# Reviewing nanobody variants against an Rha family regulator

A tryptophan sits on a helix of the target, a turn away from a lysine, in a site that mixes aromatic, aliphatic and charged side chains. The target is an Rha family transcriptional regulator from Enterobacterales, possibly a single domain of it, and the binder is a nanobody. All structures and binding effects here are computed, and none is measured.

Target: MTMQSNNIDLMNDKLVDMVFITEFTGLSDKWFYKLISEGKFPKPIKLGRSSRWKESELKEWLYERIEQSRL

Starting nanobody: EVQLVESGGGLVQPGGSLRLSCAASGFTSPAVLMAWFRQAPGKEREGVSGIIEGFGTTYYADSVKGRFTISSDNAKNTVYLQMNSLRPEDTAVYYCARLTLQPGGDSEAELYVYWGKGTLVTVSS

Computed backbone of the complex, before any changes:
């Protein structure tokens, strides 16, 4: 592993907002907030009034859905 | 109606190259993942490569890493698989898969998979 990928590429996840998540999945923001309240989707990272999620968290959530589908 | 149409299969000598295309039409939900699978005679269908559309993150089976490249052209609703350095063991029917999410009962997301009809790739002398 080269450290020239630098800490940003290895240490820092990109952050996405709910608009991205809804456009990516086709599911509503109300639906995701219900999942969050039930512990079925990661809680947001709060940046002031804004909510963000790590890109890796969304990917992991998606992978769990794929594994459960028994593709 | 929804459709996935693969193309680009054929007969090629070992060491050769092919480029597969998968054109999607009629879908109203976004794809969360586009993938290529293959099935050789007498074997189970196996994953070959995938791309997470929103992120551009790509996946490859170990057997094809460094030889195959997946890419997408969102404007054309088309995903490609560039297959280089082909080997006889790559002979299979290649299927495009489109994965979408729908709201499920009790707040569970349901994953729906749409399959293309497949395109035959034969690698032989």
């Amino acid at each position: 592993m080269t450290m020239q990928s630098n800490n940003i590429d290895l240490m820092n996840d990109k952050l996405v907002d709910m608009v991205f998540i809804t456009e990516f999945t086709g599911l509503s923001d109300k639906w995701f907030y219900k999942l969050i309240s039930e512990g079925k989707f990661p809680k947001p990272i709060k940046l002031g009034r804004s909510s963000r999620w790590k890109e890796s968290e969304l990917k992991e959530w998606l992978y769990e859905r794929i594994e459960q589908s028994r593709l | 109606e929804v459709q996935l149409v693969e193309s680009g299969g054929g007969l090629v000598q070992p060491g050769g190259s092919l480029r597969l295309s998968c054109a999607a039409s009629g879908f109203t939900s976004p794809a969360v993942l586009m993938a290529w699978f293959r099935q050789a005679p007498g074997k189970e269908r196996e994953g070959v490569s995938g791309i997470i559309e929103g992120f551009g993150t790509t996946y490859y089976a170990d057997s094809v890493k460094g030889r195959f490249t997946i890419s997408s052209d969102n404007a054309k609703n088309t995903v490609y698989l560039q297959m280089n350095s082909l080997r006889p063991e790559d002979t299979a029917v290649y299927y495009c898969a489109r994965l979408t999410l729908q709201p499920g009962g009790d707040s569970e997301a349901e994953l729906y998979v749409y399959w293309g009809k497949g395109t035959l790739v034969t690698v032989s002398s």

Numbering runs sequentially along each chain and follows no antibody scheme. Every mutation is in the nanobody, and each variant is built on and compared with the incumbent, the best design up to that point.

## p.Thr57Ile + p.Ser107Val + p.Leu111His

This variant vs. the incumbent: predicted to be much weaker, and not kept. In the starting design, CDR2 Thr57 hydrogen-bonds to target Lys59, while in CDR3 Ser107 hydrogen-bonds to target Lys34 and Leu111 rests on target Ile66 and Ser69. The variant has no reliable pose. Losing the hydroxyls or making a hydrophobic contact polar could each be responsible.

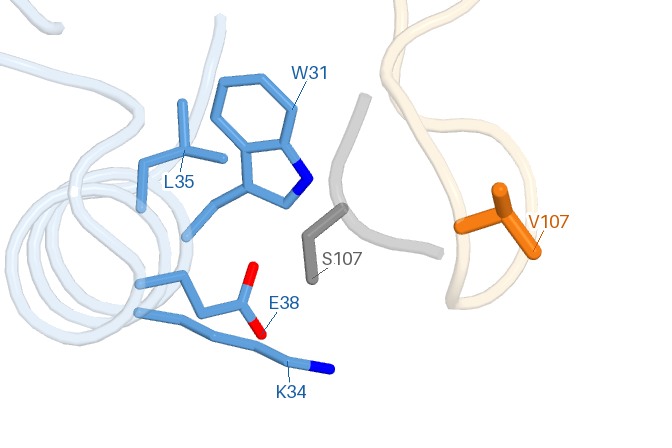
p.Ser107Val (old side chain gray, new orange) laid onto the earlier pose, with target Trp31, Lys34, Leu35 and Glu38 in blue. These views use one predicted model apiece and draw its polar contacts as dashes; the discussion ignores those that don't recur across predictions.

## p.Phe55Trp

The short version for p.Phe55Trp: likely worse binding, so the incumbent stays. CDR2 Phe55 lies against target Phe20, Phe24, Glu55, Leu58 and Lys59. Tryptophan keeps these partners and adds a hydrogen bond to target Glu55, but binder Ile52 loses target Tyr63. The larger ring may fit only by displacing its own loop.

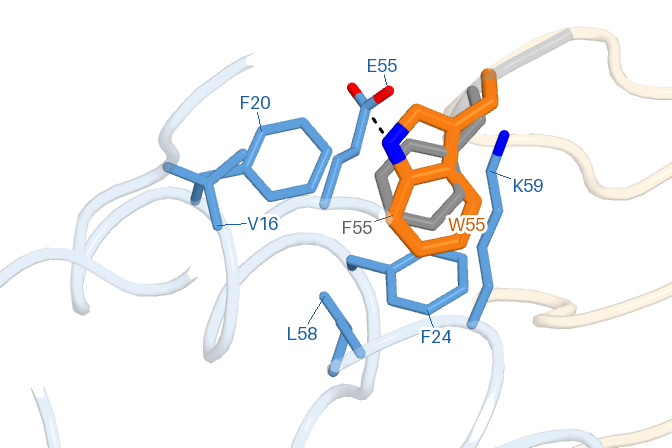
p.Phe55Trp among target Phe20, Phe24, Glu55, Leu58 and Lys59.

## p.Leu111Asp

The p.Leu111Asp variant is thought to leave the nanobody less able to bind, and is dropped. Leucine covers target Ile66 and Ser69, whereas aspartate yields no dependable placement. A carboxylate is costly to strip of water and probably suits this partly hydrophobic spot poorly.

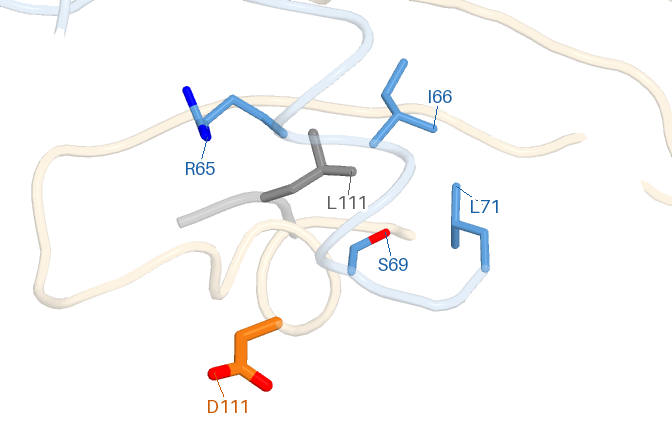
p.Leu111Asp laid onto the earlier pose, near target Arg65, Ile66, Ser69 and Leu71.

## p.Phe55Leu

p.Phe55Leu vs. the incumbent: stronger in the prediction, and it becomes the new incumbent. Leucine touches the same target residues as phenylalanine, but the nanobody shifts. In CDR1, Val32 gains target Thr25 and Leu33 gains target Tyr63 and Ile66, while Pro30 leaves target Thr25 and Gly26. Binder Thr57 loses its hydrogen bond to target Lys59. Taken with the tryptophan result, this suggests that a compact hydrophobe seats best here.

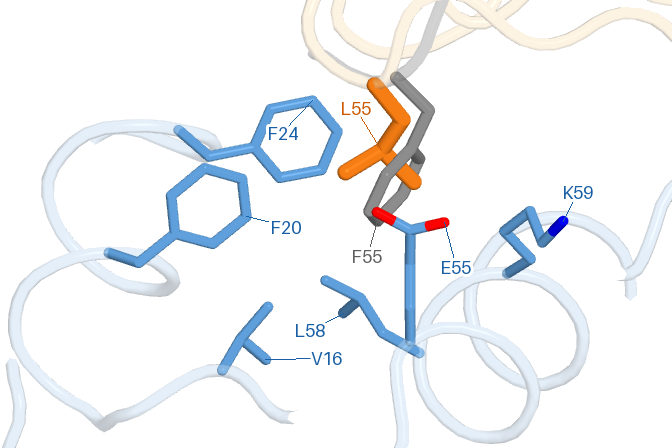
p.Phe55Leu with target Phe20, Phe24, Glu55, Leu58 and Lys59.

## p.Glu53Pro + p.Gly54Ala + p.Thr57Ser

The short version for this CDR2 trio: likely no change in binding, and it is not adopted. Binder position 53 has no stable contact either way. The methyl of Ala54 settles on target Phe24, which glycine only grazes, while Ser57 gives up most of threonine's contact with target Lys59. Binder Ala109 gains a backbone hydrogen bond to target Trp31, and Leu55 loses target Leu58. Gains and losses may cancel.

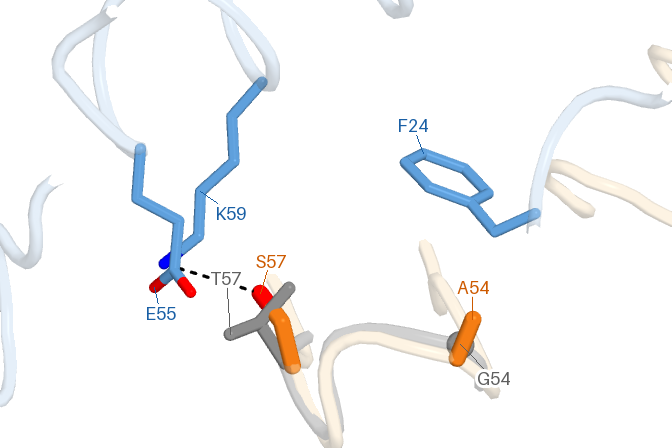
p.Gly54Ala + p.Thr57Ser beside target Phe24, Glu55 and Lys59.

## p.Val32Met + p.Leu111Ile + p.Val113Ile

This variant is expected to leave the nanobody far less able to bind, and is discarded. In the shifted incumbent, binder Val32 meets target Phe24, Thr25 and Leu62, Leu111 meets target Leu27 and Trp61, and Val113 meets target Ile66 and Ser69. No trustworthy pose emerges. All three replacements remain hydrophobic, which points to size or shape without singling out a position.

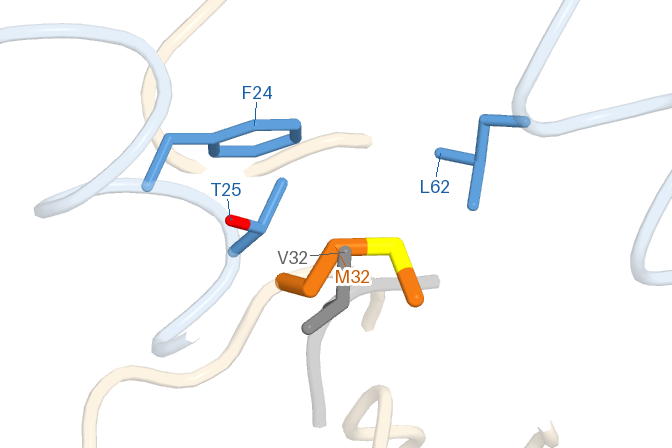
p.Val32Met near target Phe24, Thr25 and Leu62.

## p.Val113Asp

p.Val113Asp vs. the incumbent: modelled as much weaker, and rejected. CDR3 Val113 sits on target Ile66 and Ser69, and with aspartate the complex cannot be placed with confidence. As at binder position 111, the probable cost is a charge pressed against the hydrophobic face of this helix.

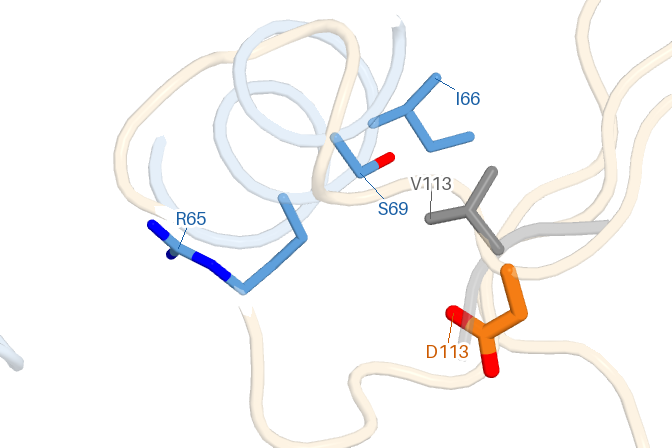
p.Val113Asp laid onto the earlier pose, facing target Arg65, Ile66 and Ser69.

## p.Gly54Ala + p.Thr57Ser + p.Ala109Thr

The short version: likely better binding, and all three mutations carry forward. Again binder Ala54 gains target Phe24, Ser57 eases off target Lys59, and Leu55 loses target Leu58. CDR3 Thr109, like alanine, only brushes target Leu27 and Trp31. Compared with the earlier trio, the advantage seems to come from adding Thr109 or keeping Glu53, though the contacts do not show how.

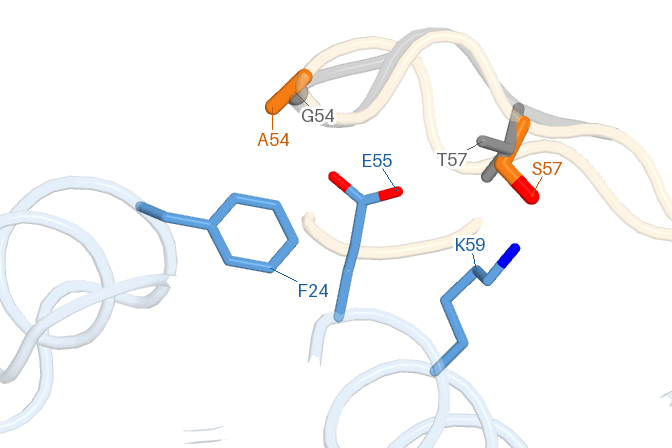
p.Gly54Ala + p.Thr57Ser with target Phe24, Glu55 and Lys59.

## p.Glu108Thr

The p.Glu108Thr variant is thought to leave the nanobody about as able to bind, so glutamate stays. CDR3 Glu108 forms a salt bridge with target Lys40 in the starting design, but in the incumbent it merely skims target Trp31. Threonine makes no lasting contact, and in this pose there appears to be little to lose.

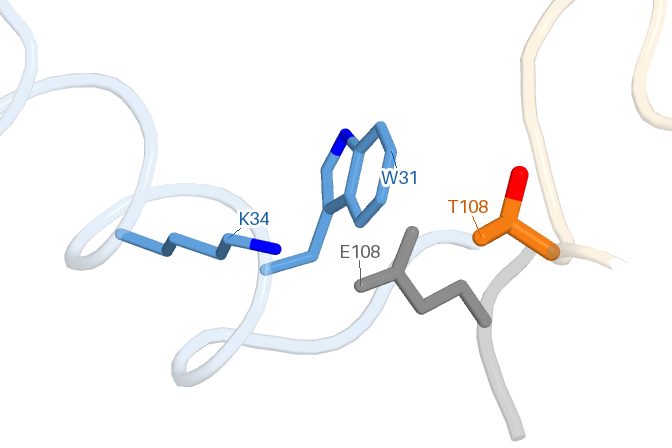
p.Glu108Thr near target Trp31 and Lys34.

## p.Tyr59Ile + p.Leu101Met

This pair vs. the incumbent: predicted weaker, and set aside. At CDR2 position 59, isoleucine keeps tyrosine's contacts with target Met3 and Tyr63 and adds target Lys59. In CDR3, Met101 keeps target Leu27 but trades Gly26 for Thr25. Binder Ala35, Trp36 and Phe37 pick up target Tyr63 as Ile52 loses it. The new contacts apparently do not make up for what is disturbed, and neither mutation is isolated.

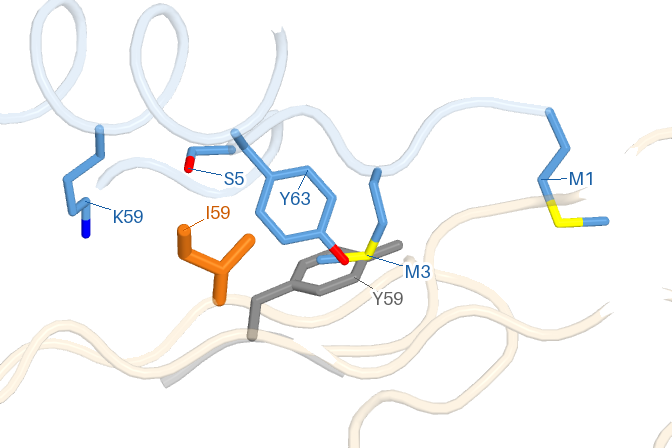
p.Tyr59Ile with target Met3, Lys59 and Tyr63.

## p.Gly50Asn + p.Tyr59Phe

The short version for these CDR2 mutations: likely worse binding, with neither retained. Binder Gly50 makes a backbone hydrogen bond to target Tyr63, which Asn50 replaces with simple packing. Phe59 holds target Tyr63 but loses Met3. Binder Ser57 gains a hydrogen bond to target Lys59, while Trp115 leaves target Ile66. A side chain at position 50 may crowd the target tyrosine, though the lost hydroxyl at 59 could also matter.

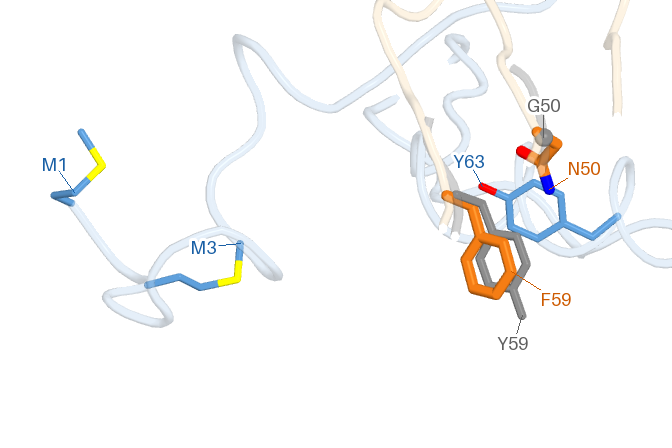
p.Gly50Asn + p.Tyr59Phe around target Met1, Met3 and Tyr63.

## p.Leu111Val + p.Tyr112Glu

This variant is predicted to leave the nanobody far better able to bind, and takes over as incumbent. The pose shifts, moving binder position 111 from target Leu27 and Trp61 onto Arg65, Ile66 and Ser69. Position 112 has no persistent contact before or after. Binder Pro30 regains target Gly26, Leu99 reaches target Leu71, and Ser57 hydrogen-bonds to target Lys59. Binder Leu33 releases target Leu62 and Tyr63, and Phe37 releases target Ile66. The shorter valine may let CDR3 settle along the helix, but Glu112 could contribute indirectly.

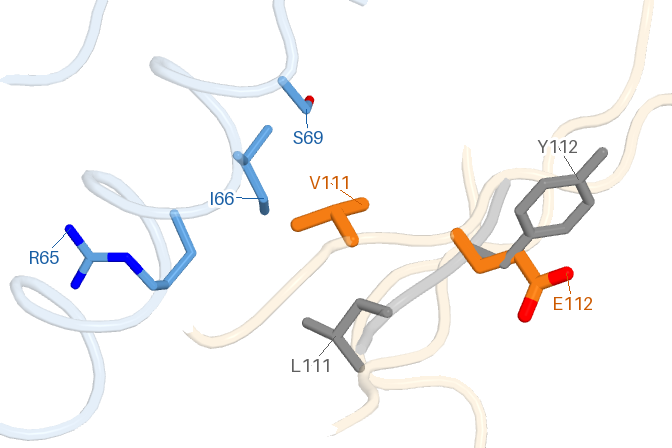
p.Leu111Val + p.Tyr112Glu, with the old binder laid onto the new pose, by target Arg65, Ile66 and Ser69.

## p.Gln102Arg + p.Pro103Asn

This CDR3 pair vs. the incumbent: computed to be much weaker, and not kept. Binder position 102 hardly meets target Leu27 with either residue. Pro103 lies on target Leu27 and Trp31, which asparagine only grazes. The pose shifts back toward the previous binder Leu33 and Phe37 contacts, and Pro30, Leu99 and Leu101 lose target Gly26, Leu71 and Leu62, respectively. Proline plausibly supplies both a nonpolar surface and loop stiffness, although the arginine may share the blame.

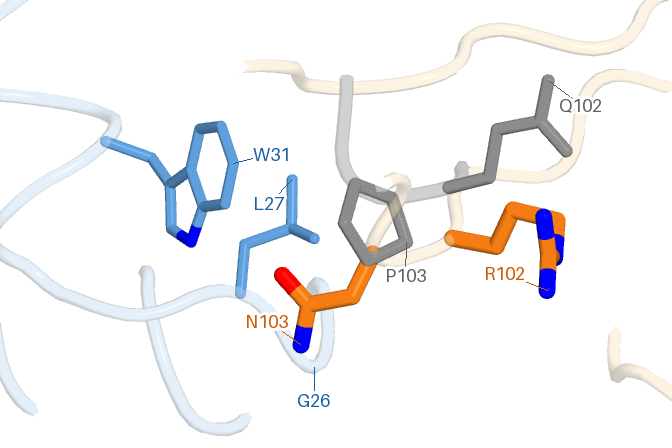
p.Gln102Arg + p.Pro103Asn, with the old binder laid onto the new pose, near target Gly26, Leu27 and Trp31.

## p.Leu33Ser + p.Tyr59Phe

The short version: likely no change in binding, and the incumbent stands. Binder Leu33 now scarcely reaches target Ile66, and Ser33, Tyr59 and Phe59 make no consistent contact. Binder Leu55 and Ser57 gain packing on target Leu58 and Lys59, while Thr109 loses target Arg65. Both mutated positions seem peripheral in this pose.

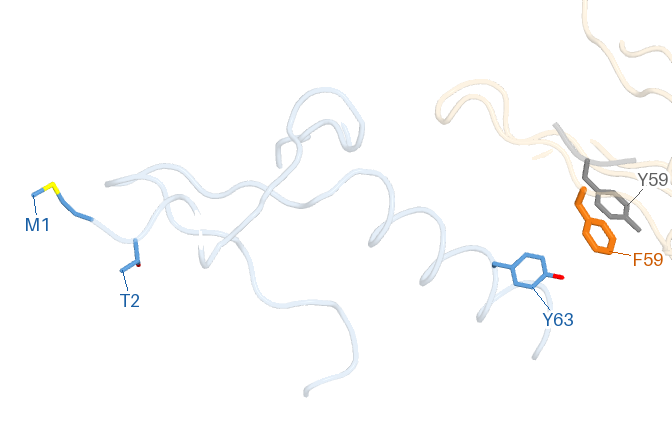
p.Tyr59Phe with target Met1, Thr2 and Tyr63.

## p.Tyr59His + p.Gly104Glu + p.Glu108Leu

This variant is expected to leave the nanobody less able to bind, and is dropped. Binder position 59 stays out of contact, and 104 only skims target Trp31 either way. Binder Glu108 is once more paired with target Lys40 in the incumbent, and leucine forfeits that salt bridge for a glancing touch on target Trp31. Binder Asp106 swaps its backbone hydrogen bond to target Lys40 for a salt bridge and backbone bond with Lys34, coming close to the like-charged target Glu38. Losing the hold on Lys40 is a plausible cause.

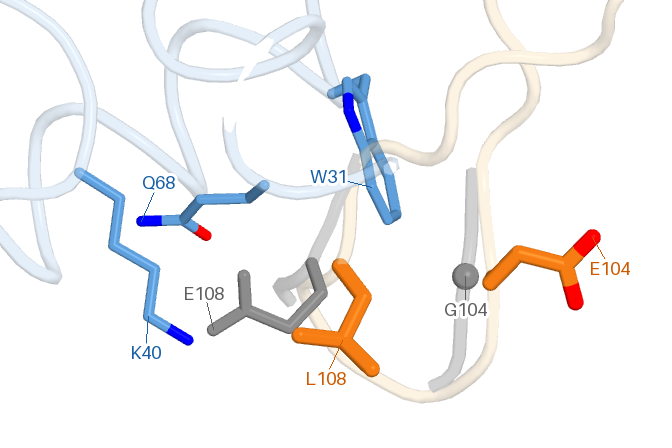
p.Gly104Glu + p.Glu108Leu near target Trp31, Lys40 and Gln68.

## p.Met34Ser + p.Asp106Tyr + p.Glu108Thr

These mutations vs. the incumbent: predicted much weaker, and rejected. Binder Tyr106 and Thr108 both lose the links to target Lys40, with threonine lying on target Trp31 instead. The pose shifts, restoring the older binder Leu33 and Phe37 contacts at the expense of Pro30, Ser57 and Leu99 contacts. The earlier neutral p.Glu108Thr had no salt bridge to break, so the results are compatible. CDR1 position 34 makes no steady contact, but shrinking its methionine could unsettle the nanobody's core.

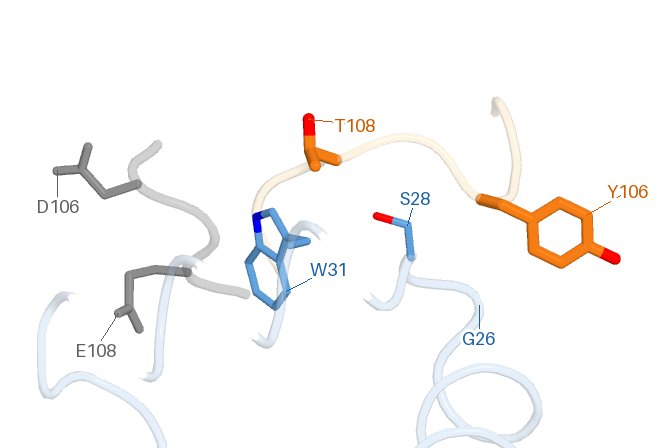
p.Asp106Tyr + p.Glu108Thr, with the old binder laid onto the new pose, near target Gly26, Ser28 and Trp31.

## p.Pro30Phe + p.Ile52Phe

The short version for this pair: likely worse binding, so neither is adopted. Binder Pro30 fits against target Thr25 and Gly26, whereas Phe30 just brushes target Glu23 and Phe24. Binder Phe52 keeps isoleucine's contacts with target Phe24 and Leu62 but loses Tyr63. Both rings may be too large for these spots.

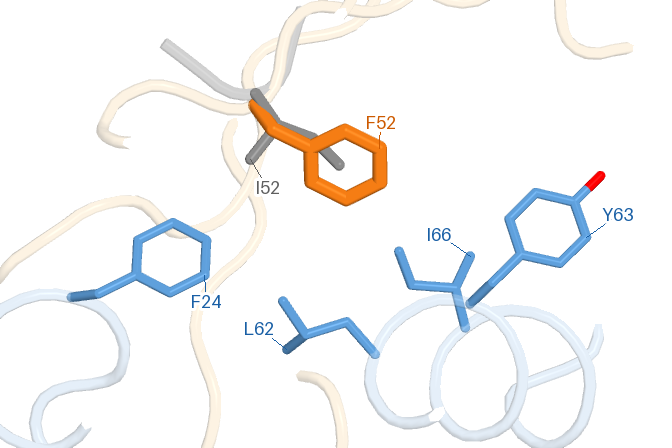
p.Ile52Phe among target Phe24, Leu62, Tyr63 and Ile66.

## p.Leu55Tyr + p.Thr109Leu

This variant is thought to leave the nanobody far less able to bind, and is discarded. Binder Tyr55 keeps leucine's partners. Thr109 now hydrogen-bonds to target Trp31 and leans on Trp61 and Arg65. Leu109 loses that bond and Arg65, packing against target Leu27, Trp31, Leu35 and Trp61. Binder Ile52, Leu101 and Asp106 lose target Tyr63, Leu27 and Lys40, respectively. Added bulk in either loop may push neighbors out of place.

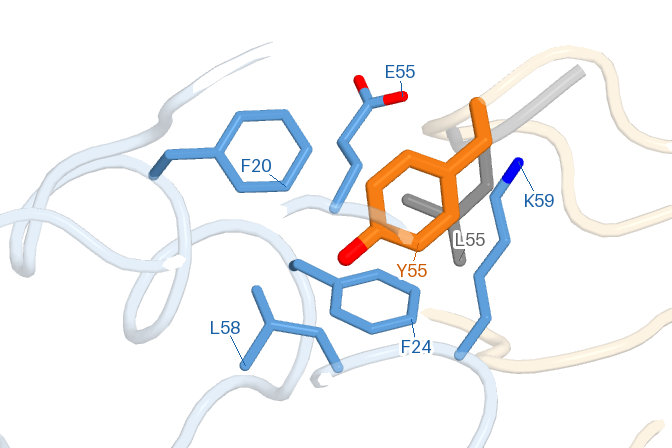
p.Leu55Tyr with target Phe20, Phe24, Glu55, Leu58 and Lys59.

## The final design and what the target favors

The best design carries p.Gly54Ala + p.Phe55Leu + p.Thr57Ser + p.Ala109Thr + p.Leu111Val + p.Tyr112Glu. It is predicted to bind far better than the start, with a confidently modelled interface.

Final nanobody: EVQLVESGGGLVQPGGSLRLSCAASGFTSPAVLMAWFRQAPGKEREGVSGIIEALGSTYYADSVKGRFTISSDNAKNTVYLQMNSLRPEDTAVYYCARLTLQPGGDSETEVEVYWGKGTLVTVSS

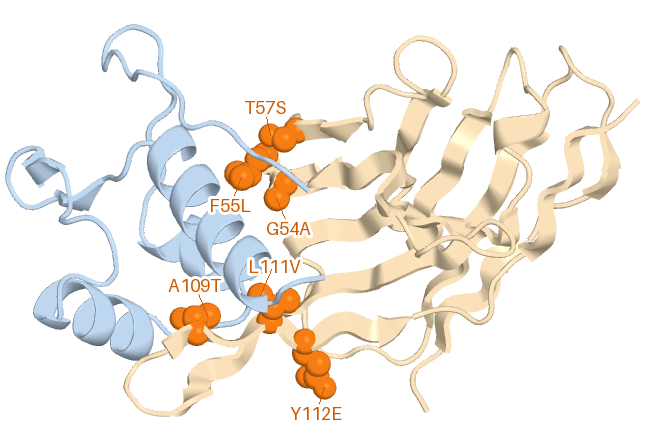
The final complex, with the target pale blue, the binder pale orange and side chains that differ from the start as orange spheres.

The predictions favor compact hydrophobes around target Phe20, Phe24, Leu62 and Tyr63, supplied by binder Val32, Ile52, Ala54 and Leu55. Position 55 has the clearest evidence, with leucine ahead of phenylalanine and phenylalanine ahead of tryptophan. Binder Pro30, Leu101 and Pro103 cover the target stretch from Thr25 to Trp31, while Leu99, Val111 and Val113 provide aliphatic contact along target Ile66, Ser69 and Leu71.

The favored polar contacts, supported only by combined mutations, are small hydroxyl side chains at binder 57 and 109, facing target Lys59 and Trp31, and acidic Glu108 with the Asp106 backbone at target Lys40. Binder Ser107 adds a hydrogen bond to target Glu38.

The predictions argue against aspartate at binder 111 or 113 and large rings at 55, and more tentatively against enlarging 30, 32, 52 or 109, replacing Pro103, or breaking the links to target Lys40. Because the pose can shift, each position is best judged by its current contacts.